Nanobody substitutions against UPF0102 protein EKK30_03215

The nanobody covers a patch of helix, strand and loop on UPF0102 protein EKK30_03215 from Pseudomonadota, where nonpolar side chains lie among arginines. All structures and effects on binding described here are computed rather than measured.

Target sequence: MNSNVNDDFRQRLERRRRHRSGLTAETIVAAVYMMTGHRILGRRFKTPVGEIDLIAIRKKRVAFIEVKRRQTTEDAEDAITLTMRRRVRRAADLWLARNPQYQAHDVGFDLVFVLPWRFPIIMRDAL

Starting nanobody: EVQLVESGGGLVQAGGSLRLSCVASGIESNFPAVAWYRQPPGNERDWVATIDPPFPFYADSVKGRFTVSRDNAKNTLYLQMNSLEPEDTATYYCWDQRRQIWGQGTLVTVSS

Modelled complex:
């Protein structure tokens, strides 16, 4: 009986840690994009069909950015899924419909890994 | 000012190998990652590989066949391409993510 309660408690603590780390990771990535000349257009854009962690622009390219926090590079490679690609792309279509001034811009789907004690790994157009 | 120049492209038979080079010149910079992209004829530019030394990352279509590497002392990025297929035909570009600049590209043609 006590093992079920302890497992549930551990799962709640683990979810809280991941949530905080995810918010911190998005802030780090936003700063890196700004340092490379991007302007942030949106954060945590959520829709019924998907969500986008960050949206940034540089020149005539809008980047729809997925941010993943991982412990190792092997974990990072396993995180790319067809479902994630579809959800980001669906949300981006909706965002562009609501922001017609960008519909003629180039569009990119970037994946960024945030690992401990390392500079973020920016993988342009990798989704 | 930094310039990126790709070289090593050419015509090769299916199953063959090529080694691409990308030379970065100008102001010295510290980059955690540099990448290769390719643009097949009539198609969009696709990501191929990224190196964040010592860790490489590859697109699924090239895993096991391509090897990305970097010589920081020479400011040179390499792409070793083995077991080439006609679908690998493209103009290959290197990408400097810090400066947000492309190289000029080098054409790779793989004949069946």
């Amino acid at each position: 009986m006590n093992s079920n309660v302890n497992d549930d408690f551990r799962q709640r603590l683990e979810r809280r840690r991941r949530h905080r780390s995810g918010l911190t990771a998005e802030t780090i990535v936003a700063a890196v994009y700004m340092m490379t000349g991007h302007r942030i257009l949106g954060r945590r854009f959520k829709t019924p069909v998907g969500e986008i962690d960050l949206i940034a622009i540089r020149k005539k390219r809008v980047a729809f950015i997925e941010v993943k926090r991982r412990q190792t590079t092997e974990d990072a490679e396993d995180a790319i899924t067809l479902t994630m690609r579809r959800r980001v792309r669906r949300a981006a279509d909706l965002w562009l419909a609501r922001n017609p001034q960008y519909q003629a811009h180039d569009v990119g789907f970037d994946l960024v890994f945030v690992l401990p004690w390392r500079f973020p790994i920016i993988m342009r157009d990798a989704l | 000012e930094v310039q990126l120049v790709e070289s090593g492209g050419g015509l090769v038979q299916a199953g063959g190998s090529l080694r691409l080079s990308c030379v970065a010149s100008g102001i010295e910079s510290n980059f955690p990652a540099v990448a290769w992209y390719r643009q097949p004829p009539g198609n969009e530019r696709d990501w191929v590989a990224t190196i964040d030394p010592p860790f490489p990352f590859y697109a699924d279509s090239v895993k096991g066949r391509f090897t990305v590497s970097r010589d920081n002392a020479k400011n040179t990025l390499y792409l070793q391409m083995n077991s080439l297929e006609p679908e690998d035909t493209a103009t290959y570009y290197c990408w400097d993510q810090r400066r947000q600049i492309w190289g000029q590209g080098t054409l790779v043609t793989v004949s069946s």

Numbering runs sequentially along each chain, without an antibody scheme. Initially, the binder's CDR2 meets target Thr73, Glu77, Arg118, Ile121 and Met123, while its CDR3 meets target Arg58 and Arg124. Framework aromatics cover target Met123, Arg124 and Ala126. This design is the current lead until another outperforms it.

Round 1. Problem: What does the CDR2 substitution F55S do? Solution: Predicted affinity is lower. Binder Phe55 rests against target Thr73 and Arg118, and the serine variant cannot be placed reliably. A small polar side chain probably cannot replace the ring's packing.

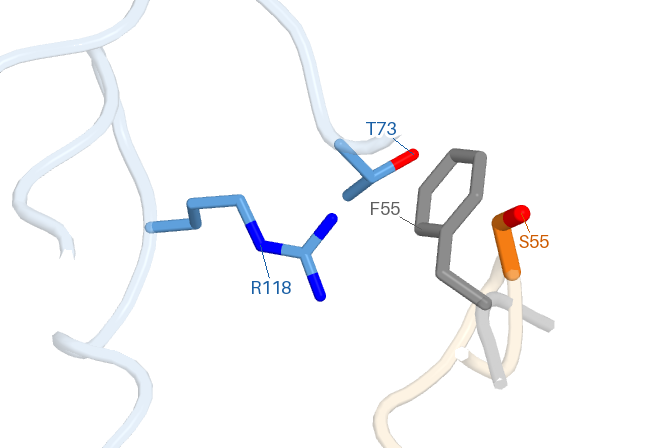
F55S beside target Thr73 and Arg118, with the old side chain gray, the new one orange and target residues blue. Throughout, dashed lines are the polar contacts of just the one model drawn; the discussion ignores those that don't recur across predictions.

Round 2. Problem: How does F55Q fare? Solution: It underperforms in silico. Glutamine is longer than serine, yet the binding mode is again uncertain, suggesting that the spot beside target Thr73 prefers a nonpolar partner.

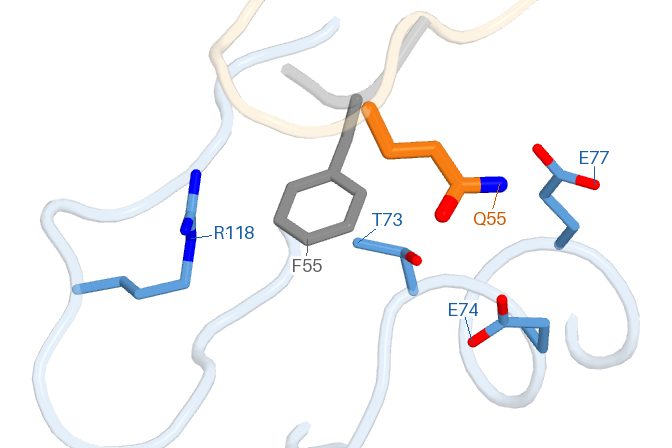
F55Q laid onto the earlier pose, with target Thr73, Glu74, Glu77 and Arg118.

Round 3. Problem: What follows from P53L in CDR2? Solution: The predicted effect is negative. Binder Pro53 only grazes target Arg118, so contacts explain little. The variant has no dependable pose, perhaps because proline's rigidity shapes the loop.

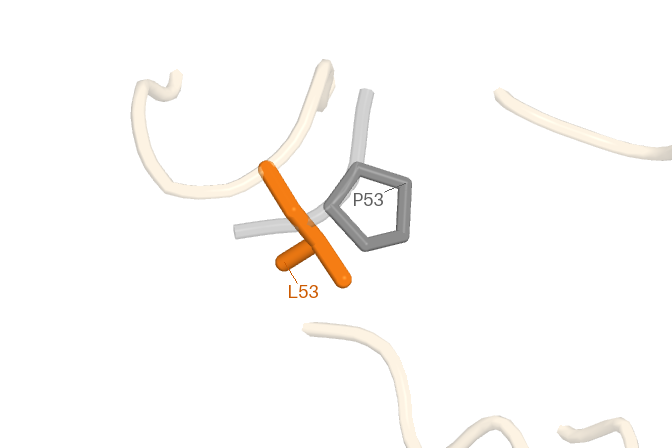
P53L, with no target residue close enough to draw.

Round 4. Problem: What does Q100R do in CDR3? Solution: It is expected to reduce affinity. Binder Gln100 lies against target Arg58, whereas the variant's placement is unresolved. Repulsion between the positive charges is a plausible cause.

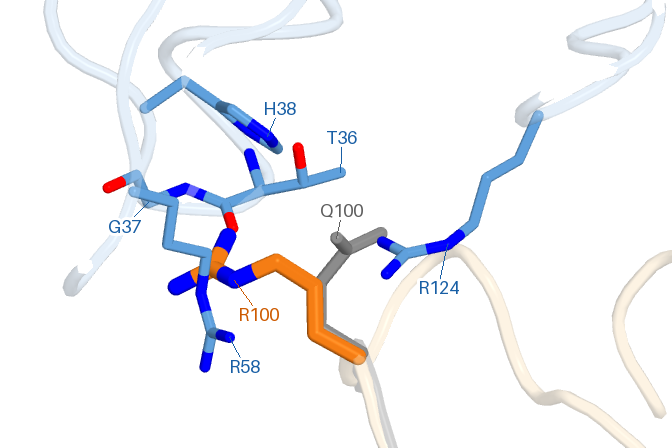
Q100R laid onto the earlier pose, with target Thr36, His38, Arg58 and Arg124.

Round 5. Problem: How do F57I in CDR2 and R99G in CDR3 fare together? Solution: The pair underperforms in silico. Binder Phe57 covers target Thr73, Glu77, Ile121 and Met123, while binder Arg99 merely brushes target Arg58. No reliable complex emerges, and either the lost ring or glycine's flexibility could be responsible.

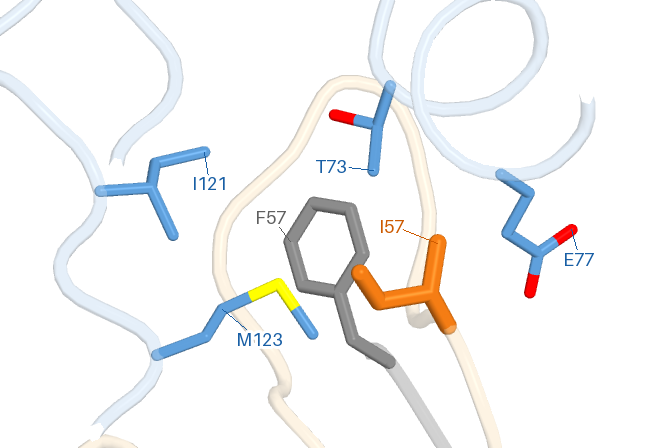
F57I with target Thr73, Glu77, Ile121 and Met123.

Round 6. Problem: What happens with F55L and Q100W? Solution: Predicted affinity is much higher, and both enter the current lead. Binder Leu55 keeps target Thr73 but gives up Arg118. Where glutamine met only target Arg58, binder Trp100 also reaches target Tyr33, Thr36, His38, Ile122 and Arg124. Elsewhere, binder Trp95 gains target Ile122, and binder Gln97 hydrogen-bonds to the backbone of target Pro120. The broad indole seems suited to this mixed aromatic and charged surface, though neither substitution is tested alone.

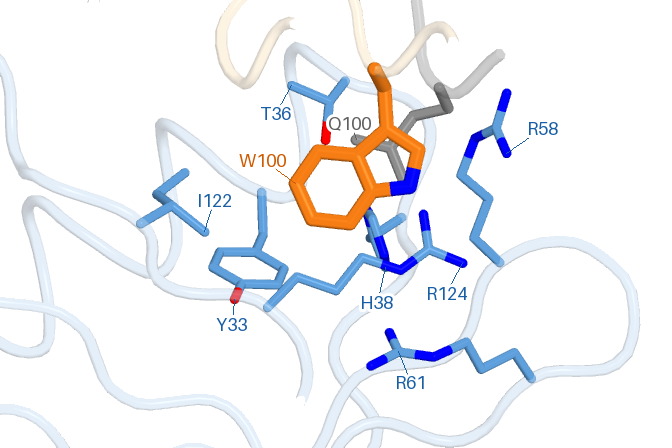
Q100W with target Tyr33, Thr36, His38, Arg58, Ile122 and Arg124.

Round 7. Problem: What comes of P32N in CDR1 with F57W? Solution: The modelled interface deteriorates sharply. Binder position 32 has no lasting target contact before or after. Binder Trp57 keeps phenylalanine's present partners, target Ala76, Phe113, Ile121 and Met123, and adds Thr73, which binder Leu55 loses. Either a reshaped CDR1 or crowding in CDR2 could contribute.

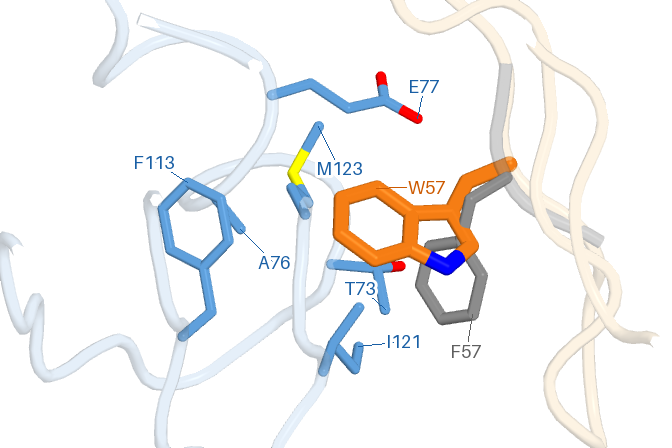
F57W, the old binder laid onto the new pose, with target Thr73, Ala76, Phe113, Ile121 and Met123.

Round 8. Problem: How does F57W fare with Q97S in CDR3? Solution: The predicted effect is strongly negative. Binder Gln97 touches target Phe119 and Ile122 and hydrogen-bonds to the backbone of Pro120 and Ile122. Serine may be too short to do likewise, but without a trustworthy pose the cause stays open.

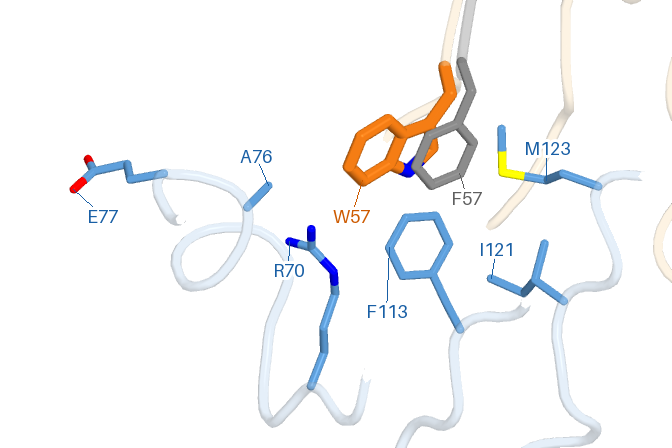
F57W with target Ala76, Glu77, Phe113, Ile121 and Met123.

Round 9. Problem: What does P56R do in CDR2? Solution: It is expected to enhance affinity and joins the current lead. Neither proline nor arginine here steadily touches the target, but binder Pro54 now meets target Thr73. The benefit is probably indirect, with the loop settling differently once a proline is removed.

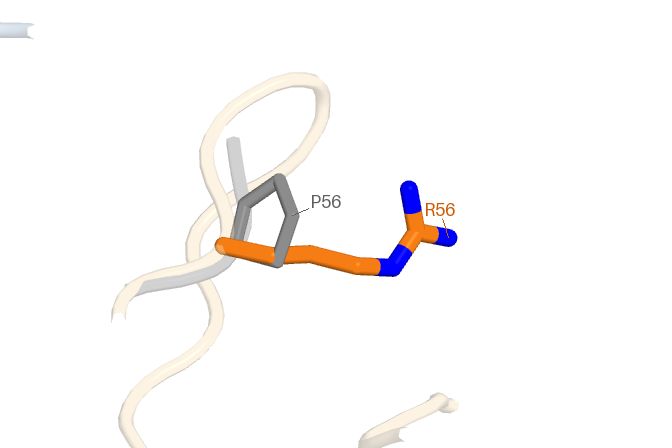
P56R, with no target residue near enough to show.

Round 10. Problem: What does F57W do alone? Solution: Predicted affinity is about unchanged, so binder Phe57 stays. Tryptophan retains target Ala76, Phe113 and Met123, adding Ile121 and a hydrogen bond to the Ala76 backbone. Losses elsewhere may offset this: binder Pro54 leaves target Thr73, and binder Gln97 leaves target Phe119.

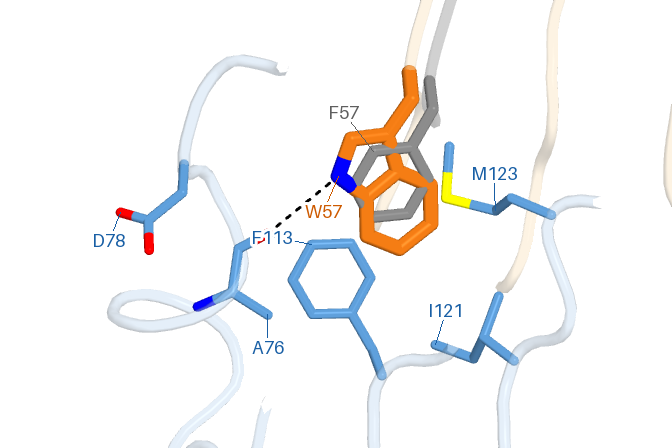
F57W with target Ala76, Asp78, Phe113, Ile121 and Met123.

Round 11. Problem: What follows from P54T with Q97N? Solution: The pair underperforms badly in silico. Binder position 54 trades packing against target Thr73 for a hydrogen bond to Arg118. Binder Asn97 still touches target Ile122 but loses Phe119 and glutamine's backbone bonds. Binder Pro53, Leu55 and Trp95 also lose their links to target Arg118, Ala76 and Ile122, respectively, suggesting that both loops are disturbed.

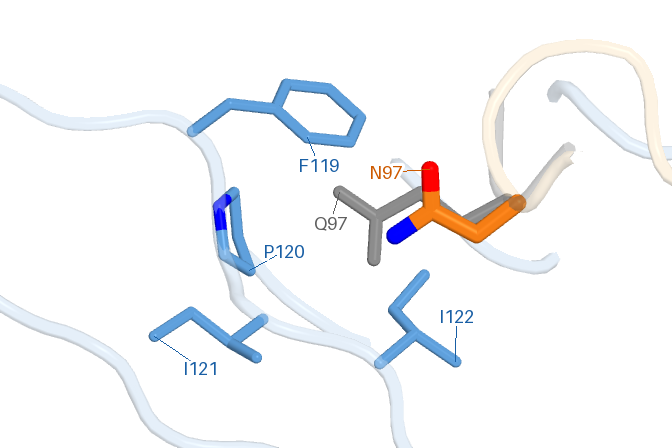
Q97N with target Phe119, Pro120, Ile121 and Ile122.

Round 12. Problem: How do F57W and Q97S fare on the current lead? Solution: The modelled interface improves, and both are kept. Binder Trp57 again adds target Ile121 and the Ala76 backbone bond, while binder Ser97 gives up glutamine's hydrogen bonds and only skims target Thr36 and Ile122. Since F57W alone is neutral, serine appears to tip the balance, although its contacts do not explain why. This design differs from that of round 8 only by P56R, so a substitution's predicted value can depend on its neighbours.

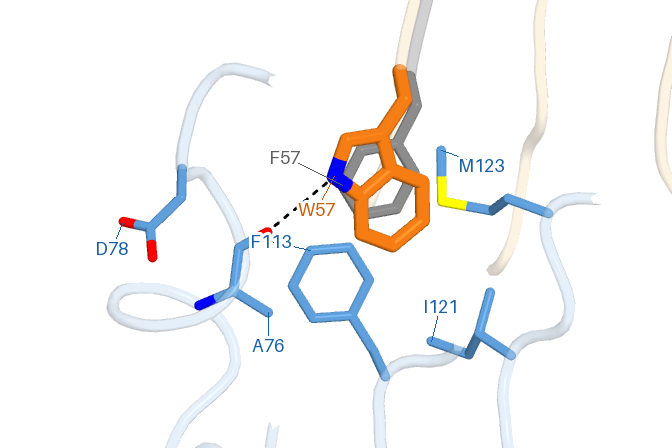
F57W beside target Ala76, Asp78, Phe113, Ile121 and Met123.

Round 13. Problem: What happens with D52G in CDR2 and W100Q? Solution: Predicted affinity is far lower. The substitutions remove binder Asp52's salt bridge to target Arg118 and the indole spanning target Tyr33, His38 and their neighbours. No convincing pose remains, and the two losses cannot be weighed separately.

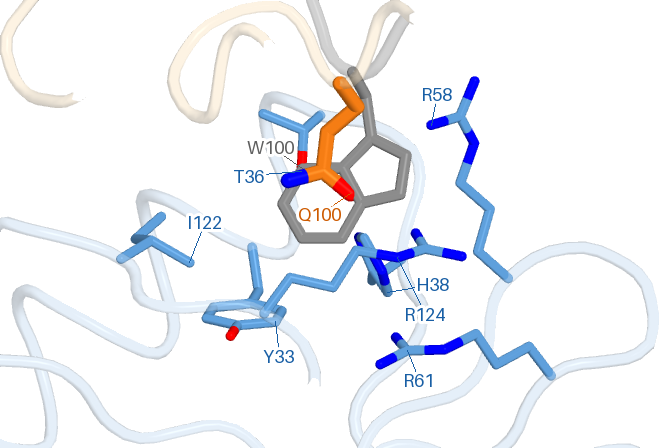
W100Q with target Tyr33, Thr36, His38, Arg58, Ile122 and Arg124.

Round 14. Problem: What do P53E and L55A do together? Solution: They are expected to reduce affinity greatly. Binder Pro53's backbone hydrogen bond to target Arg118 disappears, and glutamate finds no steady partner. Binder Ala55 keeps target Thr73 but loses Ala76. Both a looser loop and thinner packing may matter.

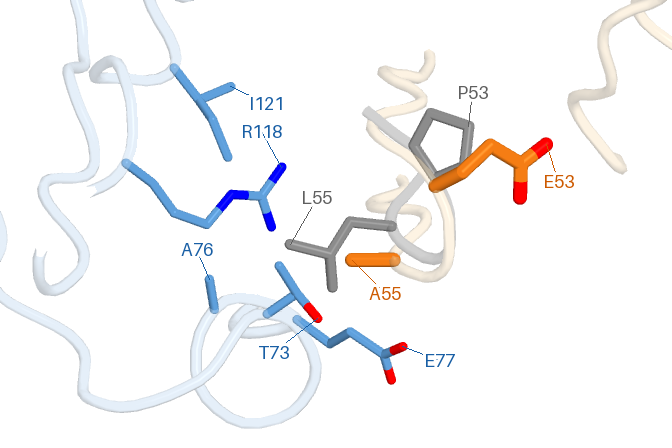
L55A and P53E with target Thr73, Ala76, Glu77, Arg118 and Ile121.

Round 15. Problem: How does W57L fare? Solution: The modelled interface deteriorates. Leucine keeps target Phe113 and Met123 and picks up Glu77, but loses Ile121 and Ala76, including the backbone bond. Binder Thr50 also parts from target Met123. An aromatic ring apparently fills this largely nonpolar patch better.

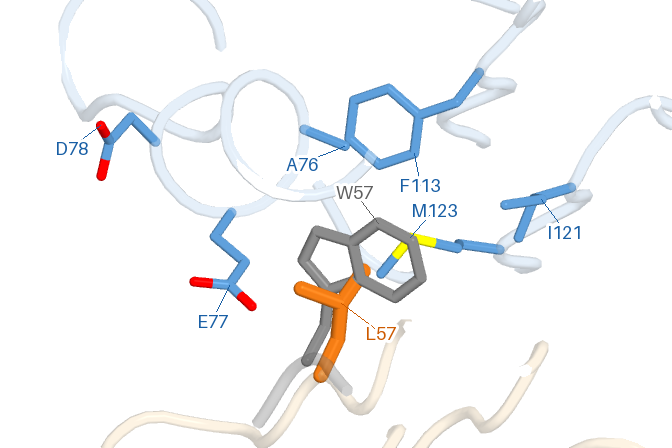
W57L with target Ala76, Glu77, Phe113, Ile121 and Met123.

Round 16. Problem: What does W100F do? Solution: The predicted effect is negative. Phenylalanine holds target Tyr33, Thr36, His38 and Ile122 but misses Arg58 and Arg124. Tryptophan's larger, electron-rich face probably suits those arginines better.

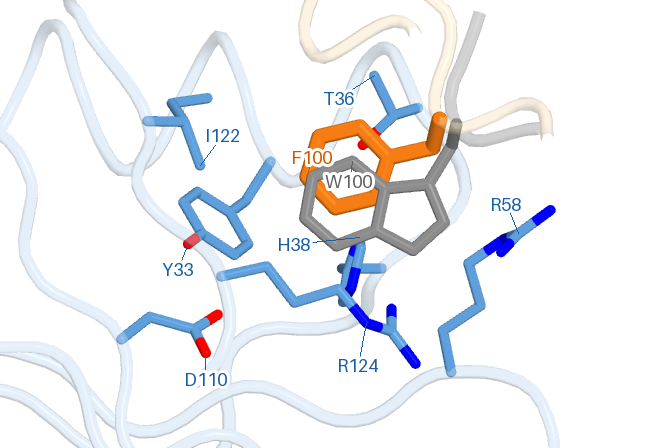
W100F with target Tyr33, Thr36, His38, Arg58, Ile122 and Arg124.

Round 17. Problem: What comes of S97R? Solution: It underperforms by a wide margin in silico. Binder Ser97 sits lightly against target Thr36 and Ile122, and the arginine variant cannot be positioned with confidence. A long, charged side chain may be hard to accommodate there.

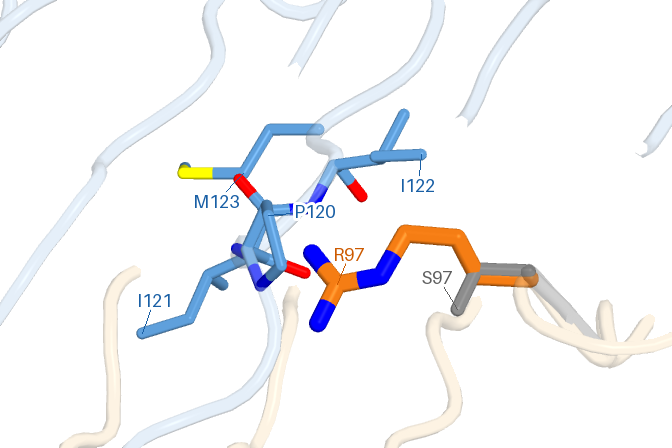
S97R laid onto the earlier pose, with target Pro120, Ile121, Ile122 and Met123.

The best design overall comes from round 12. It carries F55L, P56R, F57W, Q97S and Q100W, with a confidently modelled interface and much higher predicted affinity than the start.

Final nanobody: EVQLVESGGGLVQAGGSLRLSCVASGIESNFPAVAWYRQPPGNERDWVATIDPPLRWYADSVKGRFTVSRDNAKNTLYLQMNSLEPEDTATYYCWDSRRWIWGQGTLVTVSS

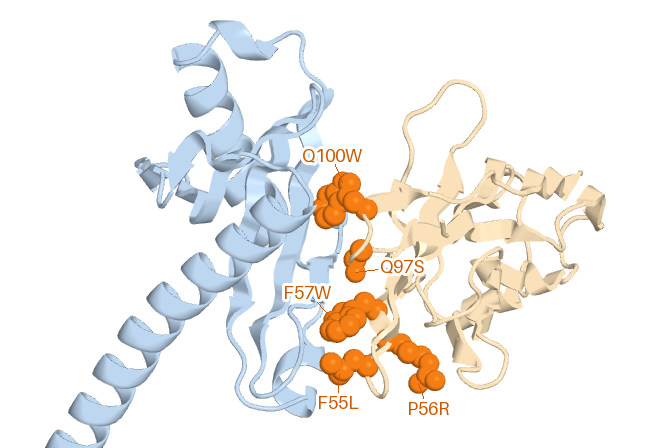
The final complex, target pale blue and binder pale orange, with side chains that differ from the start as orange spheres.

The predictions favor a binder with two aromatic anchors: tryptophan at 100, reaching target Tyr33, His38, Ile122, Arg58 and Arg124, and tryptophan or phenylalanine at 57, over target Ala76, Phe113 and Met123. In CDR2 they favor a sizeable nonpolar residue at 55, arginine over proline at 56, and keeping Asp52 and Pro53 against target Arg118. Serine suits binder position 97 when Arg56 and Trp57 accompany it. Binder Tyr37, Trp47, Trp95 and Trp102 pack around target Met123 and Arg124, though no substitution tests them.

The predictions disfavor serine or glutamine at binder position 55, leucine at 53 or 57, a smaller ring at 100, and arginine at 97 or 100.